The site considered here, on a TetR family transcriptional regulator from Burkholderiaceae, poses a mixed chemical problem. Its helices expose aliphatic and aromatic side chains close to charged and polar groups, so a binder must cover nonpolar surface without stranding groups that need water or a hydrogen-bonding partner. The binder is a nanobody (VHH), numbered sequentially along its chain. All structures and changes in binding are computed, not measured.

Target sequence: MKTYNPESAPEPEAWLELDEQERIVLVEAWHRAAHIKLPNVTAHAAFHTIVENQIALNLEPVVRAMHRLTTAGLTRHDAIHAIASVVAEHVFDVLNTGKRDDTDASQARYLAAVERLTAATWRESGD

Starting nanobody: DVQLVESGGGLVQPGGSLRLSCAASESLSITDLLAWYRQGPGEQRELVAVIIGEDFPLYADSVKGRFTISRDNAKNMVYLLMSNLRPEDTAVYYCNRMWGSPWGQGTQVTVSS

Modelled complex:
Amino acid sequence: MKTYNPESAPEPEAWLELDEQERIVLVEAWHRAAHIKLPNVTAHAAFHTIVENQIALNLEPVVRAMHRLTTAGLTRHDAIHAIASVVAEHVFDVLNTGKRDDTDASQARYLAAVERLTAATWRESGD
Amino acid sequence: DVQLVESGGGLVQPGGSLRLSCAASESLSITDLLAWYRQGPGEQRELVAVIIGEDFPLYADSVKGRFTISRDNAKNMVYLLMSNLRPEDTAVYYCNRMWGSPWGQGTQVTVSS
């Protein structure tokens, strides 16, 4: 895979054959070339890449959310950003709470948050 | 499924250091959120550190500045360098994907004066 464009879904097998760092570099390069202003483009690219990985692995709550969001009028890129915000929020919440947690319960909370995500909630959360 | 085998634990005095290692059964190029967890006596596992790719580590507040997570994808290895260890860091340490299973046996770290 030579280039990446978030508006064109990468072929799942080709995407998953890349090293994880190579995927992040491709995503970051696209954001820089698109001149998207971000407080931390590297962190954004990392979370964006996680969503693309989950799509390529056919993680059903994520696939359903992508369909729901794009049907509601979001571009593929904006739909990925909406889900990436849920990933980032979940990771930071787990790391920053003092609450001990079961990994199965943590996954269930992440997937439930993805299932609750709509275009309306994304637009309200701060665009 | 990726199987992960932990090693490098031991008994150390407070203020000491240890380096934990985690060997993966498959290429880490397909693993997106590699993490170290720990489980103290009678407690549930807690997330300690996570790394995305080779360049983006994140830490729990309780270990930030003392622990360093890293990964070497060419060797299929994940590491946790623990410095300035405290008795509260006593636990069995596990590596896994953040939402992955199964768990390995873990490696015991005991910090005692």

Mutations always refer to the nanobody. Each variant is built on and compared with the working design, the best obtained up to that point.

## Variant 1: CDR1 and CDR2

L33Y+I52H+L58F is predicted to impair binding severely. In the starting design, L33 rests on target I50, I52 on target A46, F47 and I50, and L58 on target F92 and L95. Three rings may fit poorly where aliphatic side chains lay, but the variant has no reliable pose in which to check this.

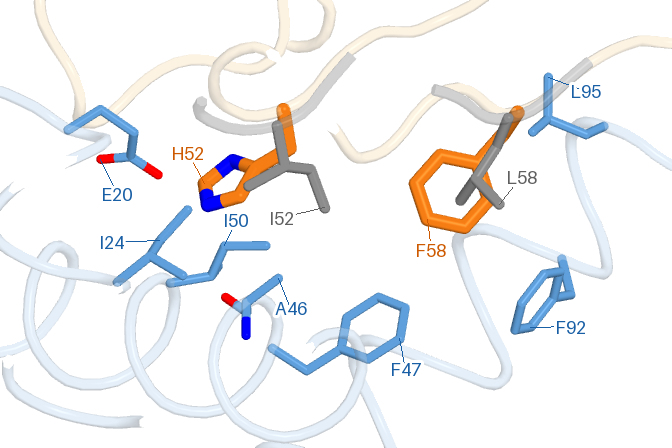
I52H and L58F near target F47, I50, F92 and L95, with old side chains gray, new ones orange and target residues blue. In every panel, a dashed line is a polar contact in that particular model; the description keeps to bonds found in a majority of the models.

## Variant 2: CDR1 and CDR2

L28I+D32Q+G53R is expected to be a much weaker binder. L28 has no persistent contact, D32 grazes target E20, I50 and N53, and G53 lies just against target E20, Q21 and I24. No binding mode is confidently placed, and these light contacts do not explain the loss.

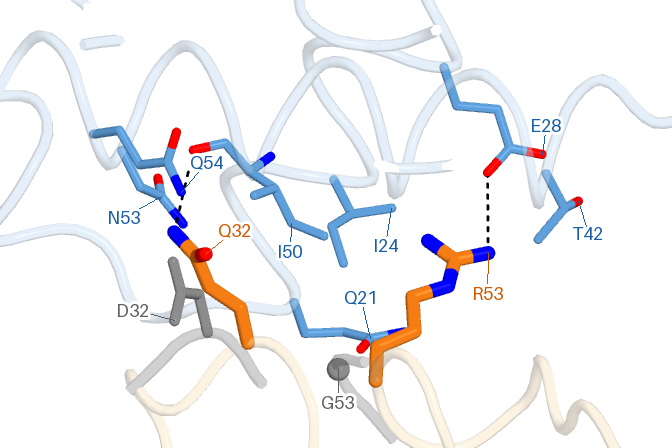
D32Q and G53R near target Q21, I24, I50 and N53.

## Variant 3: CDR2

With I52Q+D55G+L58I, predicted binding is far weaker. The complex is too uncertain to read. Glutamine puts a polar amide in place of nonpolar I52, glycine removes the D55 side chain that hydrogen-bonds to target Q21, and isoleucine reshapes position 58; any of these could contribute.

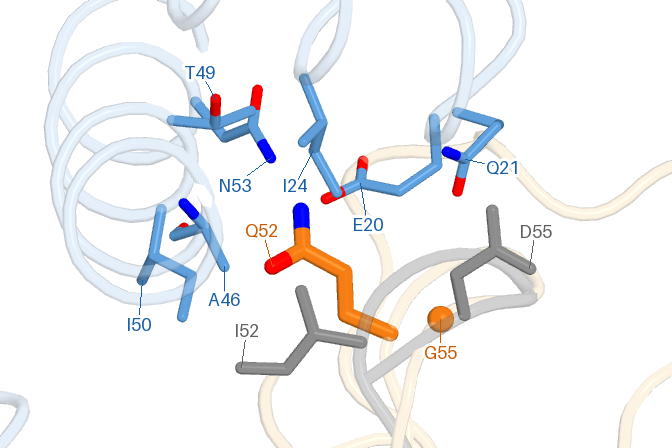
I52Q and D55G, laid onto the earlier design's pose, near target Q21, A46 and I50.

## Variant 4: CDR2

G53Q+F56L+L58W is a much poorer predicted binder. The F56 ring normally covers target A43, A46 and F47. Leucine offers less surface there, while positions 53 and 58 both gain bulk. Without a dependable pose, lost packing cannot be distinguished from crowding.

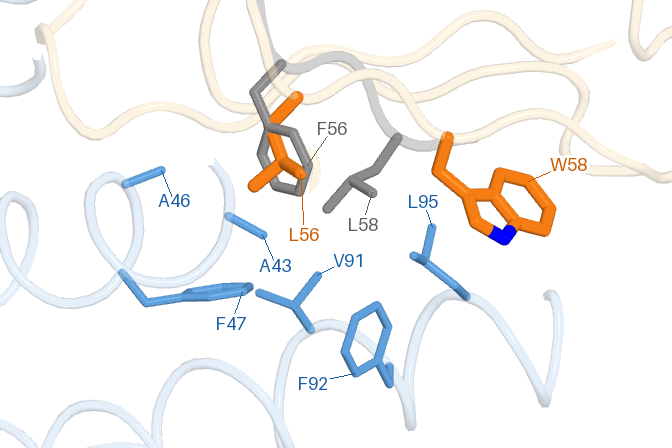
F56L and L58W near target A43, F47, F92 and L95.

## Variant 5: CDR1 and CDR2

L28S+D55S+F56E is computed to be unfavorable, though less so than the preceding variants. Its placement is again unresolved. Serine may not preserve the bond from D55 to target Q21, and glutamate would bring charge to the nonpolar patch under F56.

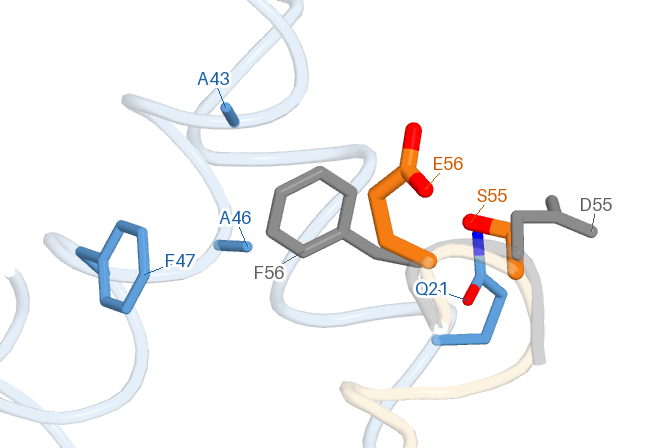
F56E and D55S, laid onto the earlier design's pose, near target Q21, A43, A46 and F47.

## Variant 6: CDR1 and CDR3

L33I+M98F+W99F is predicted to improve binding. I33 keeps the contact with target I50, and F99 meets target H90, Q107 and Y110 as tryptophan did. F98 retains methionine's contacts with target V91 and V94 and adds H90. Broader coverage by a flat ring is a plausible source of the gain, although no mutation is tested alone. All three enter the working design.

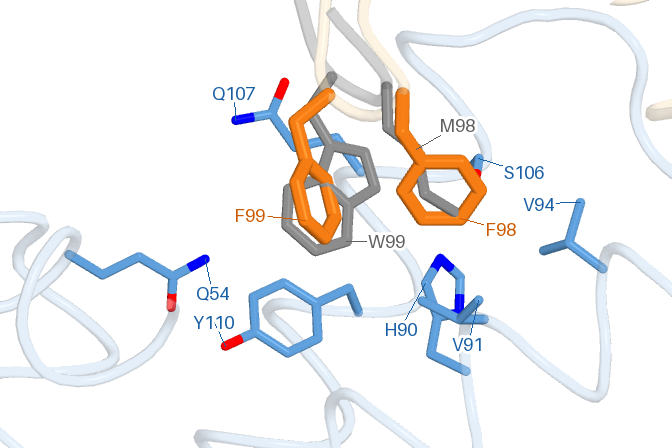
W99F and M98F near target H90, V91, V94, Q107 and Y110.

## Variant 7: CDR1, CDR2 and CDR3

For T31G+F56Q+F99Y, predicted binding is much weaker. T31 only brushes target E20, whereas F56 and F99 both make packing contacts. Exchanging one ring for an amide and adding a hydroxyl to the other may make these surfaces too polar, but the model settles on no clear arrangement.

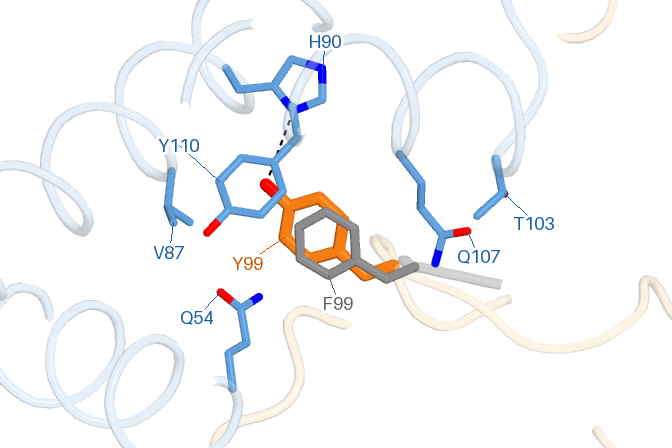
F99Y near target H90, Q107 and Y110.

## Variant 8: CDR1 and CDR3

S29Y+R97N+F98W is predicted to impair binding greatly. S29 sits against target D19, and backbone hydrogen bonds link it to target E20 and R23; R97 scarcely reaches target T103. The new contacts cannot be assigned. Tyrosine might disturb the close approach at 29, or tryptophan might overfill the space at 98.

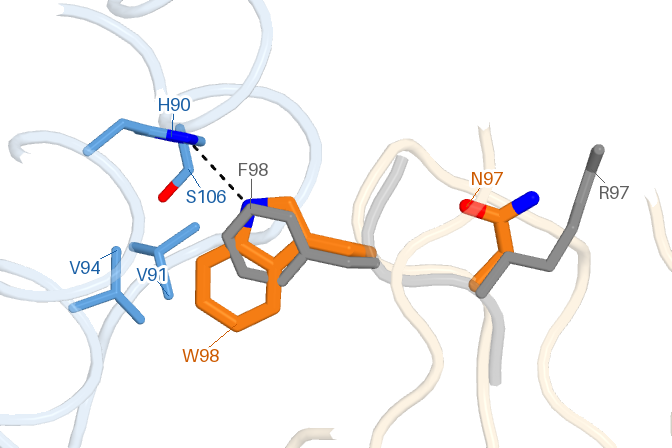
F98W and R97N near target H90, V91, V94 and S106.

## Variant 9: CDR2 and CDR3

I52E+F56L+S101N is expected to be a far weaker binder, with no trustworthy pose. S101 is marginal to the interface, near target T103, but I52 and F56 share target A46 and F47. A carboxylate and a smaller side chain plausibly undermine that shared nonpolar contact.

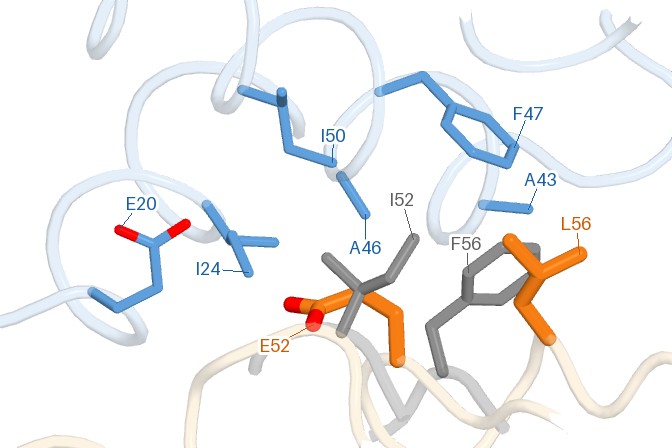
I52E and F56L near target A43, A46, F47 and I50.

## Variant 10: CDR2 and CDR3

I52L+F98Y+F99R is computed to be strongly unfavorable. Leucine changes the branching that meets target A46, F47 and I50, tyrosine adds a hydroxyl near target H90, V91 and V94, and arginine replaces a ring against target Y110 with a flexible cation. The uncertain structure leaves their separate effects unknown.

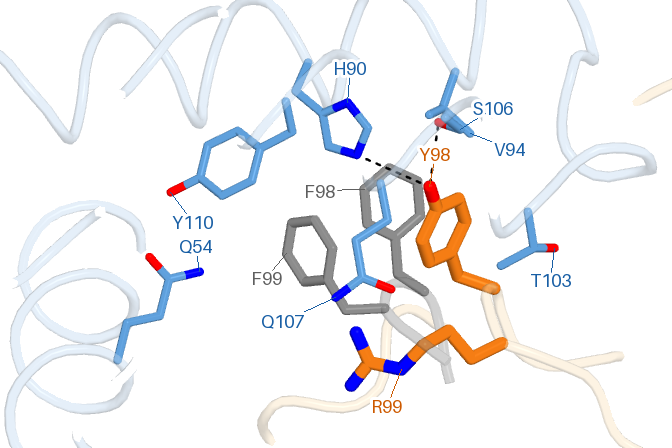
F98Y and F99R near target H90, V94, Q107 and Y110.

## Variant 11: CDR1, CDR2 and CDR3

D32Y+G53R+F99Y is a far poorer predicted binder. Two lightly contacting residues, D32 and G53, acquire large side chains, and the ring facing target H90, Q107 and Y110 gains a hydroxyl. No convincing complex emerges. G53R and F99Y each appeared in an earlier unfavorable combination, but neither is isolated.

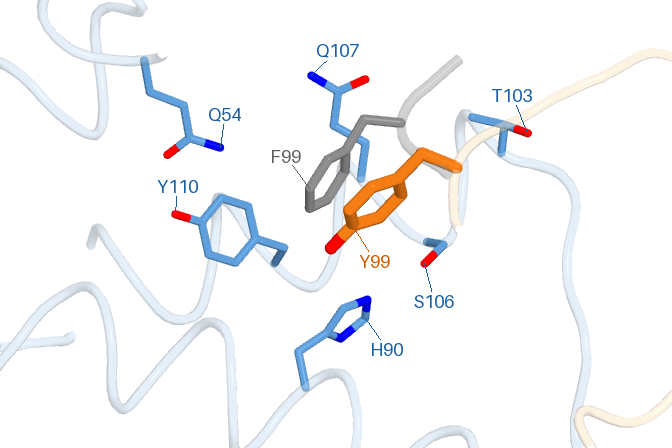
F99Y near target H90, Q107 and Y110.

## Variant 12: CDR1

With I30S, predicted binding is much stronger. I30 makes only glancing contact with target L16 and R23, whereas S30 forms a backbone hydrogen bond to R23. Elsewhere, nanobody S29 gains a hydrogen bond to target D19, D32 now leans on target E20, and E54 on target Q21. Replacing a bulky, branched side chain with a small polar one probably lets the loop settle against this charged edge. I30S joins the working design.

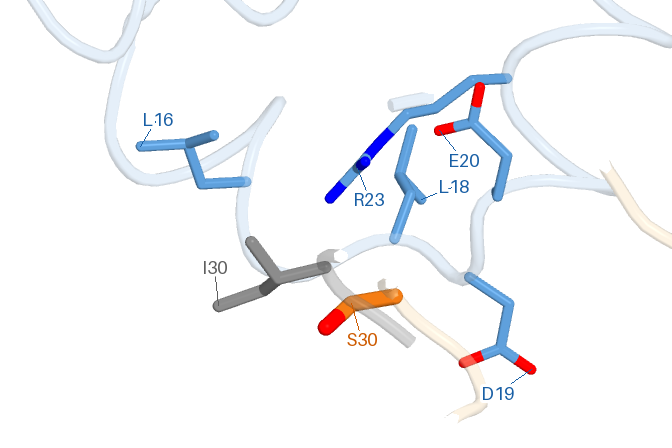
I30S near target L16, D19, E20 and R23.

## Variant 13: CDR2

D55G+F56Y+L58W is predicted to weaken binding sharply. The side chain bonded to target Q21 is removed, a hydroxyl is added beside target A43, A46 and F47, and an indole replaces the leucine on target F92 and L95. With the pose undetermined, the result shows only that keeping an aromatic ring at 56 does not suffice in this combination.

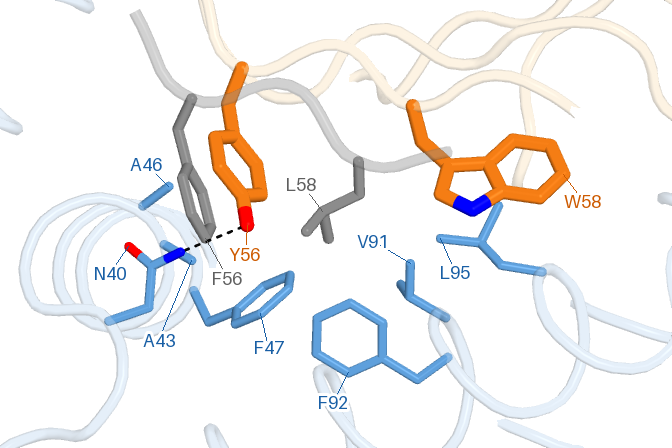
F56Y and L58W near target A43, F47, F92 and L95.

## Variant 14: CDR2

G53K is expected to be a much weaker binder. Glycine just touches target E20, Q21 and I24, and the lysine variant cannot be placed with confidence, despite the potential for pairing with E20. This single mutation suggests that the position lacks room for a long side chain or needs glycine's backbone freedom. Either reading fits the arginine and glutamine variants too.

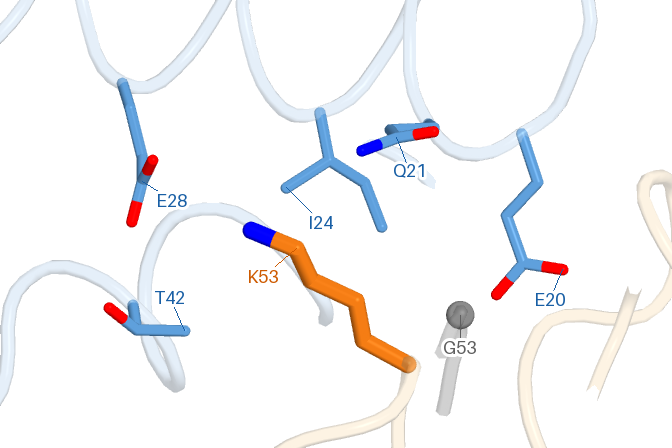
G53K near target E20, Q21 and I24.

## Variant 15: CDR1 and CDR3

S30N+I33M+F99W is a better predicted binder. N30 preserves the backbone hydrogen bond to target R23. M33, longer and more flexible than isoleucine, reaches target V91 as well as I50. F99 by this stage packs only against target Y110, and the restored tryptophan also covers H90 and Q107. Wider packing at either position could account for the gain, and all three mutations are carried forward.

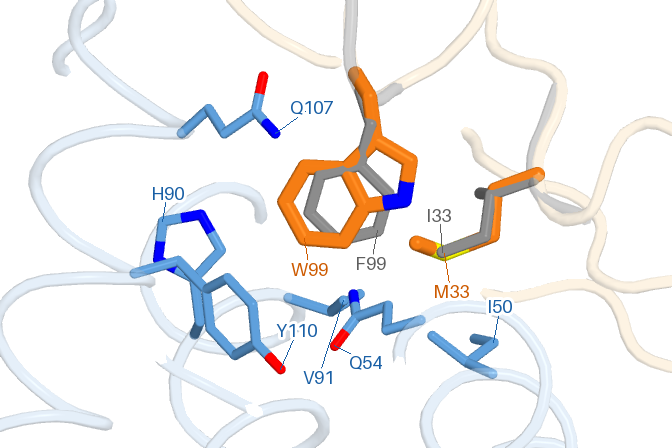
F99W and I33M near target I50, H90, V91, Q107 and Y110.

## Variant 16: CDR1 and CDR2

M33L+I52V+E54R is computed to be highly unfavorable. L33 keeps target I50 but loses V91, and the shorter V52 keeps target A46 and F47 but loses I50. R54 preserves the packing and backbone hydrogen bond with target Q21, while nanobody S29 loses its bond to target D19. Thinner nonpolar packing is a likely contributor, although the charge reversal may also matter.

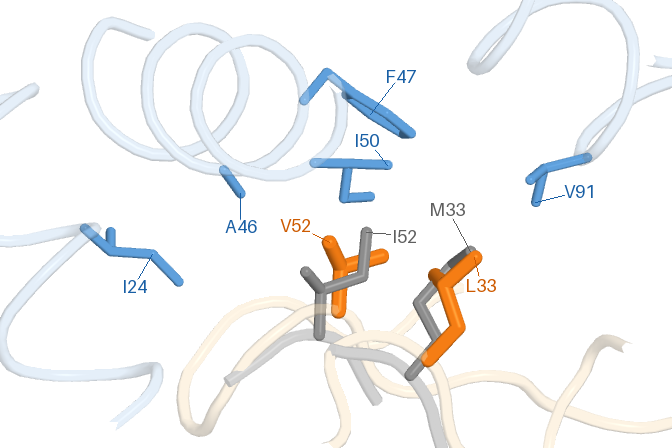
I52V and M33L near target A46, F47, I50 and V91.

## Final design and site requirements

The best design overall is variant 15, which differs from the start by I30N+L33M+M98F. It is expected to be a much stronger binder, and its interface is modelled with confidence.

Final nanobody: DVQLVESGGGLVQPGGSLRLSCAASESLSNTDMLAWYRQGPGEQRELVAVIIGEDFPLYADSVKGRFTISRDNAKNMVYLLMSNLRPEDTAVYYCNRFWGSPWGQGTQVTVSS

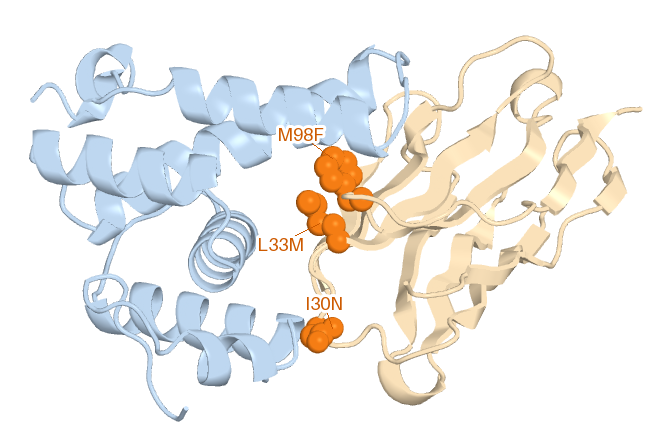
The final complex, with the target pale blue, the binder pale orange and side chains that differ from the start as orange spheres.

The predictions favor well-fitted nonpolar side chains across the helices. Nanobody I52 and F56 cover the target surface formed by A43, A46, F47 and I50, M33 bridges target I50 and V91, and L58 meets target F92 and L95. In CDR3 they favor phenylalanine at 98, against target H90, V91 and V94, and an aromatic residue at 99, where tryptophan spans target H90, Q107 and Y110. Framework residues, never varied, complete the interface: L47 on target V94 and L95, Y37 on target R100, and W103 on target T103.

At the polar edge, from target D19 to R23, the predictions favor compact hydrogen-bonding residues: serine at nanobody position 29 and serine or asparagine at 30, with D32 against target E20 and with E54 and D55 engaging target Q21. They disfavor lysine in place of G53, and probably other long side chains there. Polar, charged or smaller replacements at 52 and 56, and larger rings at 58, also appear best avoided, although that evidence comes entirely from combined mutations.